The target is ferrous iron transport protein A from an Actinomycetota bacterium.

Target sequence: MTTIATVPPHRTVRVMRVAGGRRLVQRLAALGVVPGASIRVDRASDPALIAVGHTRVAIGRQAARAVEVEEER

Starting antibody Fv, numbered sequentially along each chain: VH: QVQLVESGGGLVQPGGSLRLSCAASGFTFSENYMSWVRQAPGKGLEWVSAITADGDNTYYADSVKGRFTISRDNSKNTLYLQMNSLRAEDTAVYYCARLGFPGDDEGEYFVWGQGTLVTVSS VL: QSALTQPASVSGSPGQSITISCTGTSSDGKGYNVVSWYQQHPGKAPKLMIYGVSNRPSGVSNRFSGSKSGNTASLTISGLQAGDEADYYCSSFDVSLDRWVFGTGTKVEIK

All structures and binding outcomes here are computed predictions, not measurements.

## Mutant 1

Problem: Would VL N55→D with VL F93→Y be preferred over the starting sequence for engaging the target?

Solution: Yes, it is predicted to bind better and becomes the parent sequence. VL 55 has no steady contact before or after. The tyrosine keeps phenylalanine's packing against target A58 but not L49, while the VL N33 backbone gains a hydrogen bond to target R27. Neither mutation can be credited alone.

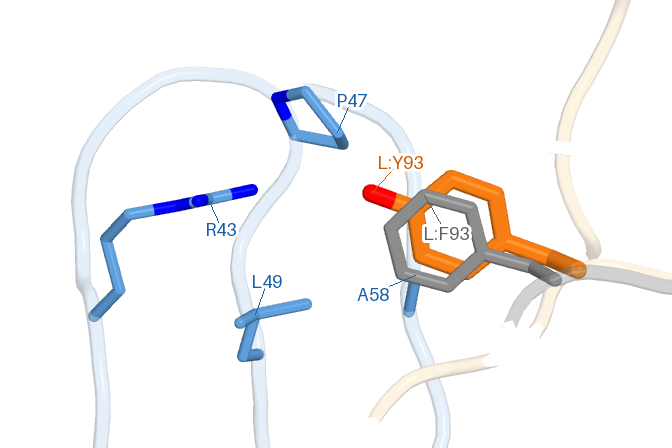
VL F93→Y near target R43, P47, L49 and A58, with the old side chain gray, the new one orange and the target blue. Here and below, any dashes link polar atoms that lie close in one sampled model; a bond that most other predictions lack is treated as absent in the text.

## Mutant 2

Problem: Does VL K30→T leave binding unchanged?

Solution: No, predicted binding goes up, and the mutation is kept. Neither side chain steadily contacts the target, and VL N33 loses its packing against target L31, so the contacts do not explain the gain.

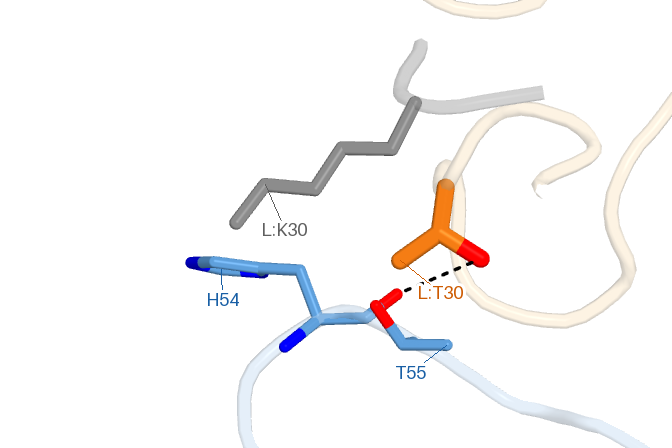
VL K30→T with target H54 and T55.

## Mutant 3

Problem: How does VH E108→W look for binding?

Solution: Poor; predicted binding deteriorates. The glutamate's salt bridge to target R27 disappears. Tryptophan instead lies against target P47 and A58 to G60 and hydrogen-bonds to the A58 backbone. The pose shifts, bringing VH D54 near the like-charged target D46 and rearranging polar contacts, which may outweigh the added packing.

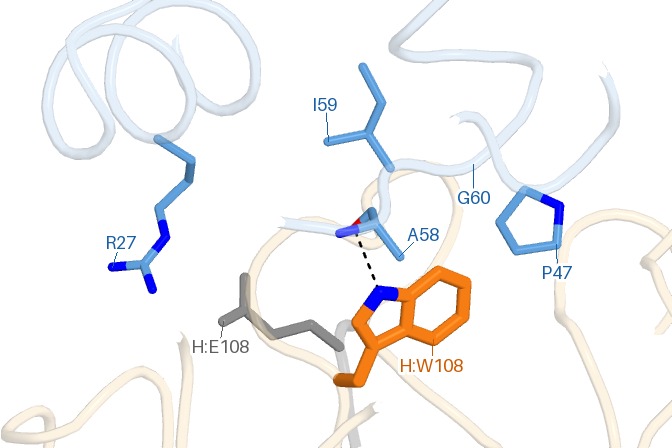
VH E108→W with target R27, P47 and A58 to G60.

## Mutant 4

Problem: Would VL Y93→D with VL S96→G be preferred over the parent sequence?

Solution: No, the parent is predicted to bind better. Aspartate only grazes target A58, where the ring packs, and glycine loses serine's hydrogen bond to target R56. A new salt bridge from VL D28 to target R56 apparently fails to compensate.

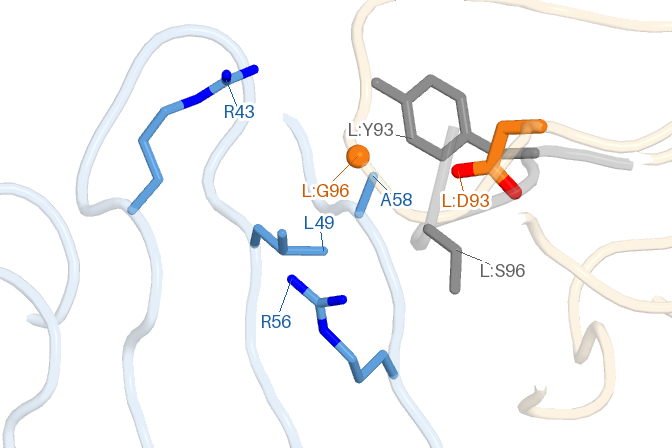
VL Y93→D and S96→G with target R43, L49, R56 and A58.

## Mutant 5

Problem: Do VH G103→W and VL V95→E leave binding unchanged?

Solution: No, predicted binding drops sharply, and no reliable pose emerges. The glycine skims target L24, R27 and Q62, while the valine rests on target L49, R56 and V57. Bulk at the first site, charge at the second, or both could be responsible.

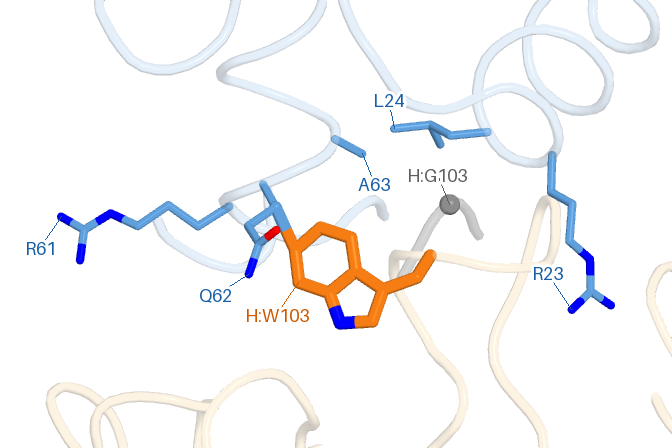
VH G103→W with target R23, L24 and R61 to A63.

## Mutant 6

Problem: How does VH G103→A look for binding?

Solution: Very poor; predicted binding falls steeply, and the antibody cannot be placed with confidence. One added methyl group is enough, suggesting that space beside target L24, R27 and Q62 is tight, or that CDR-H3 needs a backbone shape that favors glycine.

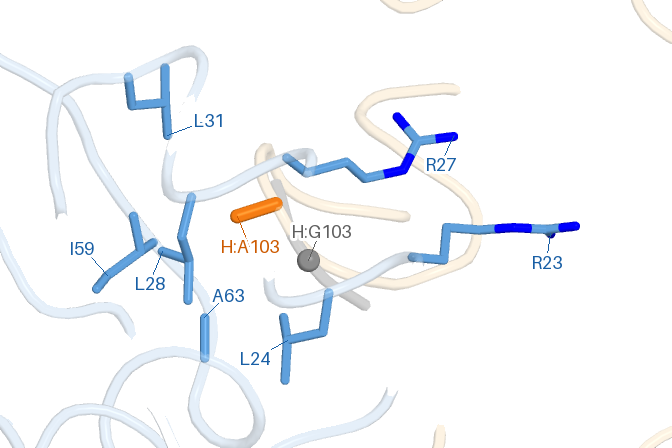
VH G103→A with target R23, L24, R27 and L31.

## Mutant 7

Problem: Would VH G103→Y with VH D104→K engage the target better than the parent sequence?

Solution: No, the parent is expected to bind far better, and the mutant's pose is uncertain. The aspartate only brushes target G60 and Q62. Losing the glycine may suffice for the drop, so the effect of the charge reversal is unknown.

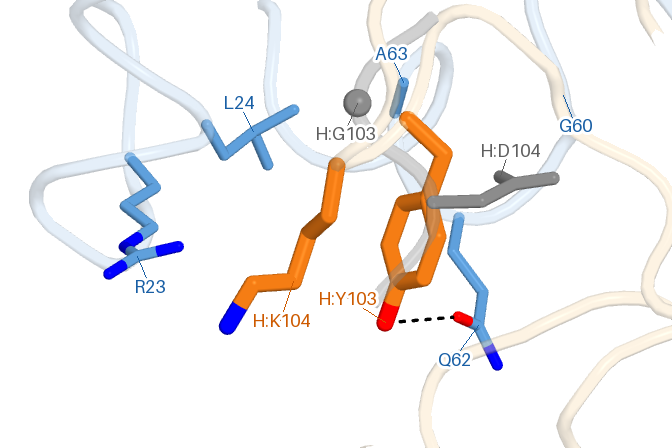
VH G103→Y and D104→K with target L24, G60 and Q62.

## Mutant 8

Problem: Do VH P102→V and VL V34→Y leave binding unchanged?

Solution: No, modelled binding goes far down. VH 102 trades packing on target L31 for I59 and a backbone hydrogen bond with G60. VL 34, previously hardly in contact, now reaches target L31 and the R27 backbone. However, VH F101 loses target G60 and two hydrogen bonds vanish elsewhere, hinting that the loops fit less well.

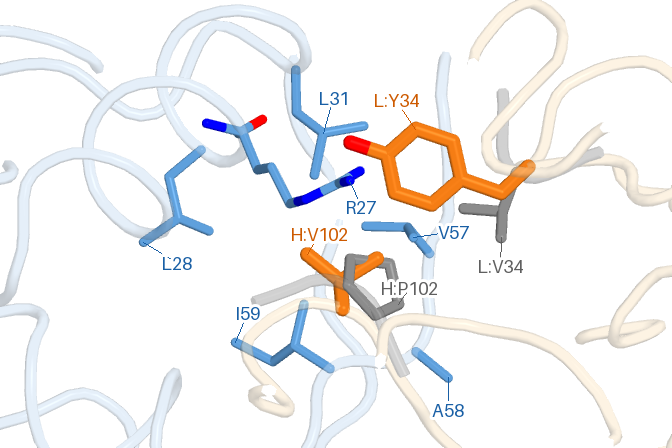
VH P102→V and VL V34→Y with target R27, L31 and I59.

## Mutant 9

Problem: How do VH P102→M and VL D98→E look for binding?

Solution: Poor; computed binding weakens. Methionine retains target L31 and adds R27, I59 and a backbone hydrogen bond with G60. Glutamate preserves the salt bridge to target R43 and touches L49. The cost may lie elsewhere, as VH Y33 and F101 both stop packing against target G60.

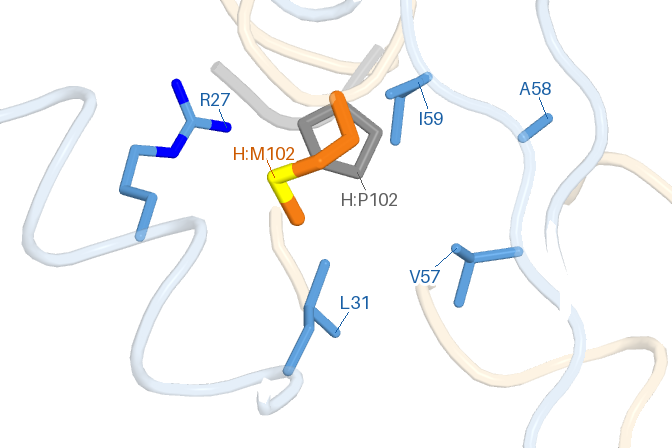
VH P102→M with target R27, L31 and V57 to I59.

## Mutant 10

Problem: Would VH T52→H with VL V95→Q be preferred over the parent sequence?

Solution: No, the parent is predicted to bind much better. Histidine stays against target D46 and adds a hydrogen bond to its backbone, though VH N57 loses its own. Glutamine keeps target L49 but gives up R56 and V57. Losing valine's nonpolar fit is a plausible cause, but it is not isolated here.

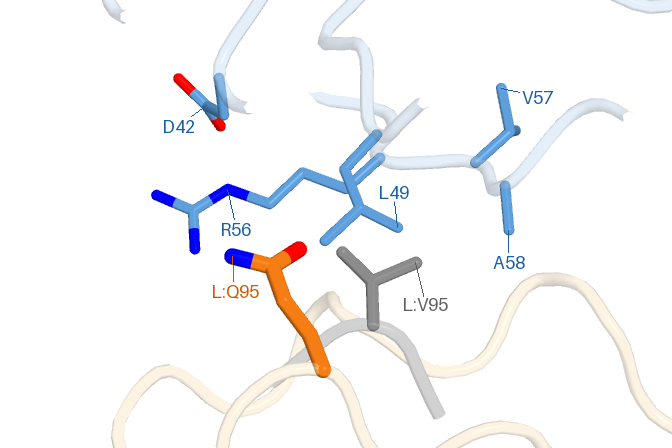
VL V95→Q with target L49, R56 and V57.

## Mutant 11

Problem: How does VH P102→E look for binding?

Solution: Very poor; predicted binding deteriorates greatly, leaving no dependable pose. Proline sits against the hydrophobic target L31. Glutamate would bring a charge there and free the backbone from proline's ring, and either change could unsettle CDR-H3.

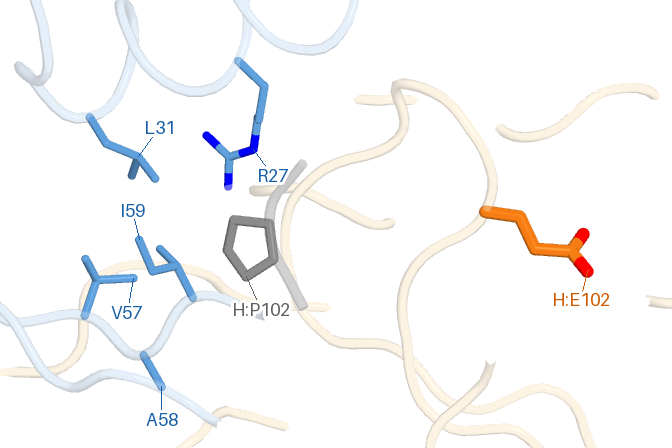
VH P102→E laid onto the parent's pose, with target R27, L31 and V57 to I59.

## Mutant 12

Problem: Does VL Y93→G leave binding unchanged?

Solution: No, computed binding falls a long way, and the placement becomes uncertain. Glycine removes the ring that covers target A58 and may also loosen CDR-L3. With mutant 4, this suggests that an aromatic side chain suits the position.

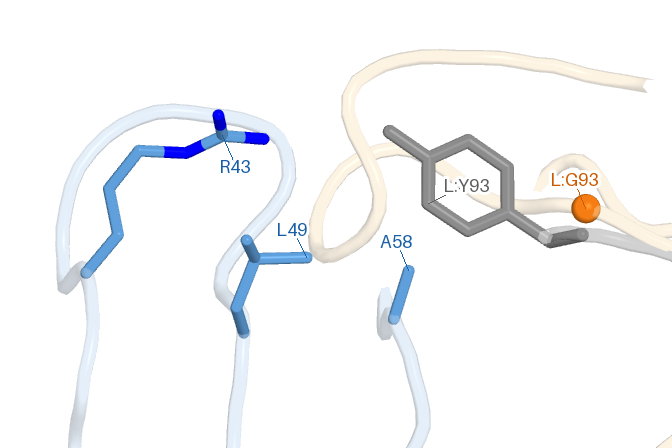
VL Y93→G laid onto the parent's pose, with target R43, L49 and A58.

## Mutant 13

Problem: Would VH P102→S be preferred over the parent sequence?

Solution: No, the parent is expected to bind far better, and the mutant has no trustworthy pose. Small, polar serine is probably a poor substitute for proline against target L31. Since it is neutral, a loss here does not require a charge.

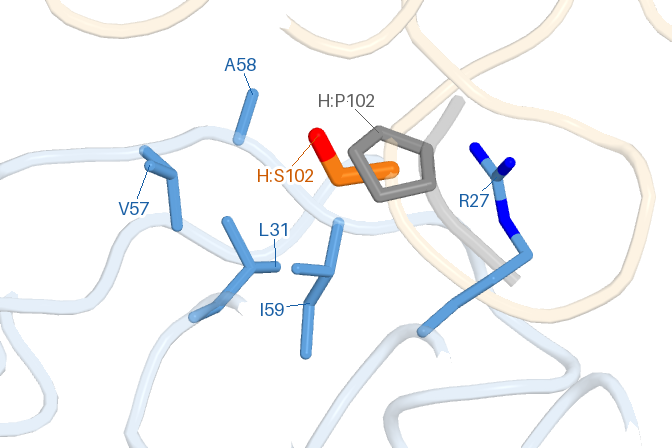
VH P102→S with target R27, L31 and V57 to I59.

## Mutant 14

Problem: Does VH Y109→N leave binding unchanged?

Solution: No, predicted binding goes up, and this mutant becomes the parent sequence. Neither residue steadily touches the target, so the effect is probably indirect. VH E31 gains salt bridges to target R61 and R65. VH Y33 picks up target P47 while losing G60 and its hydrogen bonds to D46 and R61.

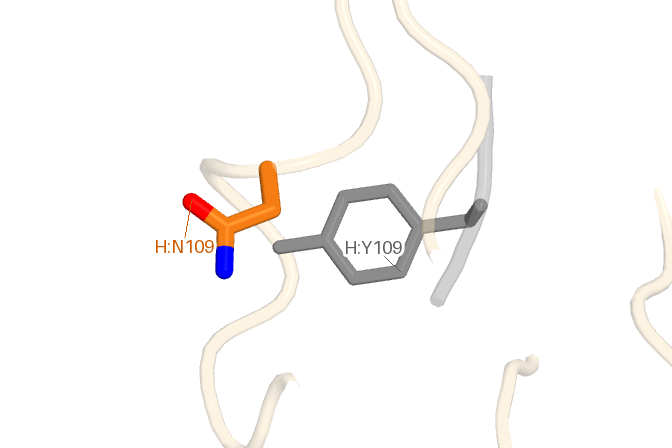
VH Y109→N, with the old binder laid onto the new pose and no target residue close enough to draw.

## Mutant 15

Problem: How do VH P102→I and VL V34→Y look for binding?

Solution: Unremarkable, with predicted binding about the same, so the parent stays. In this parent, proline lies against target A58 and I59 and shares a backbone hydrogen bond with G60. Isoleucine keeps the last two contacts and exchanges target A58 for R27 and L31. VL 34 goes from grazing target L31 to leaning on R27. One mutation could be offsetting the other.

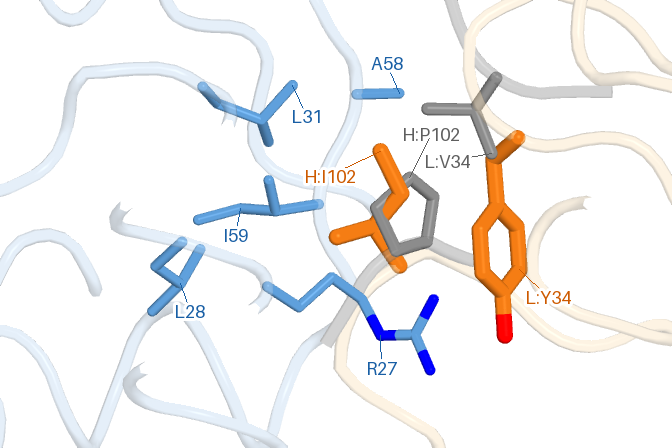
VH P102→I and VL V34→Y with target R27, L31, A58 and I59.

## Mutant 16

Problem: Would VH P102→V alone be preferred over the parent sequence?

Solution: No, the parent is predicted to bind far better. Valine keeps target I59 and the G60 hydrogen bond, swapping A58 for L31. That hardly explains so large a loss, especially given mutant 15, but hydrophobic character alone appears insufficient.

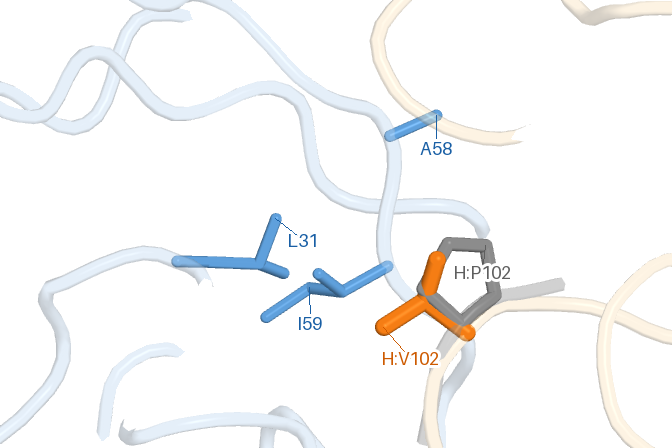
VH P102→V with target L31, A58 and I59.

## Mutant 17

Problem: Does VH F101→K leave binding unchanged?

Solution: No, modelled binding plunges, and no convincing pose remains. Phenylalanine spans target P47, A58, I59 and G60. A flexible, charged lysine probably cannot replace a flat ring on this largely nonpolar patch.

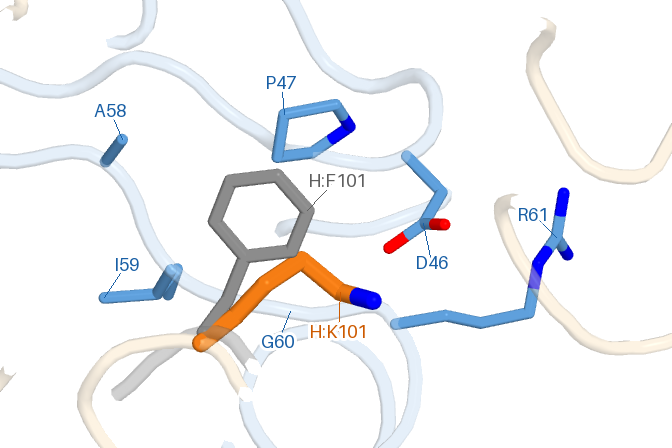
VH F101→K with target D46, P47 and A58 to R61.

## The final design and what the target favors

The best design is mutant 14, predicted to bind far better than the start and modelled with a confident interface. It carries VH Y109→N with VL K30→T, N55→D and F93→Y.

Final sequence: VH: QVQLVESGGGLVQPGGSLRLSCAASGFTFSENYMSWVRQAPGKGLEWVSAITADGDNTYYADSVKGRFTISRDNSKNTLYLQMNSLRAEDTAVYYCARLGFPGDDEGENFVWGQGTLVTVSS VL: QSALTQPASVSGSPGQSITISCTGTSSDGTGYNVVSWYQQHPGKAPKLMIYGVSDRPSGVSNRFSGSKSGNTASLTISGLQAGDEADYYCSSYDVSLDRWVFGTGTKVEIK

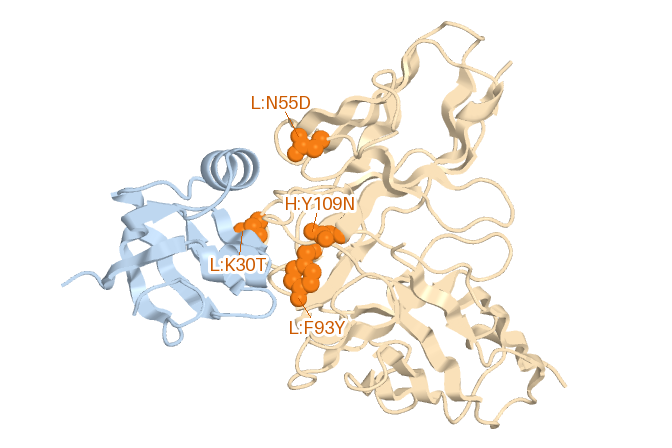
The final complex, with the target pale blue, the binder pale orange and the mutated side chains as orange spheres.

The predictions favor a nonpolar core over target P47 and V57 to G60: aromatic rings at VH 101 and VL 93, proline at VH 102, and glycine beside it at VH 103. Valine appears to suit VL 95, although its replacements come only in pairs of mutations.

Around that core, the favored design meets target arginines with acidic side chains. VH E31 pairs with target R61 and R65, VH D105 and VL D55 with target R27, VL D28 with target R56, and VL D98 with target R43.

The predictions disfavor charge in the core, larger residues at VH 103, loss of the VL 93 ring and tryptophan at VH 108. Replacing VH P102 breaks even only with isoleucine alongside VL V34→Y. Extra contacts at a mutated residue do not ensure better predicted binding, and both gains from single mutations come at positions with no steady target contact, VL 30 and VH 109.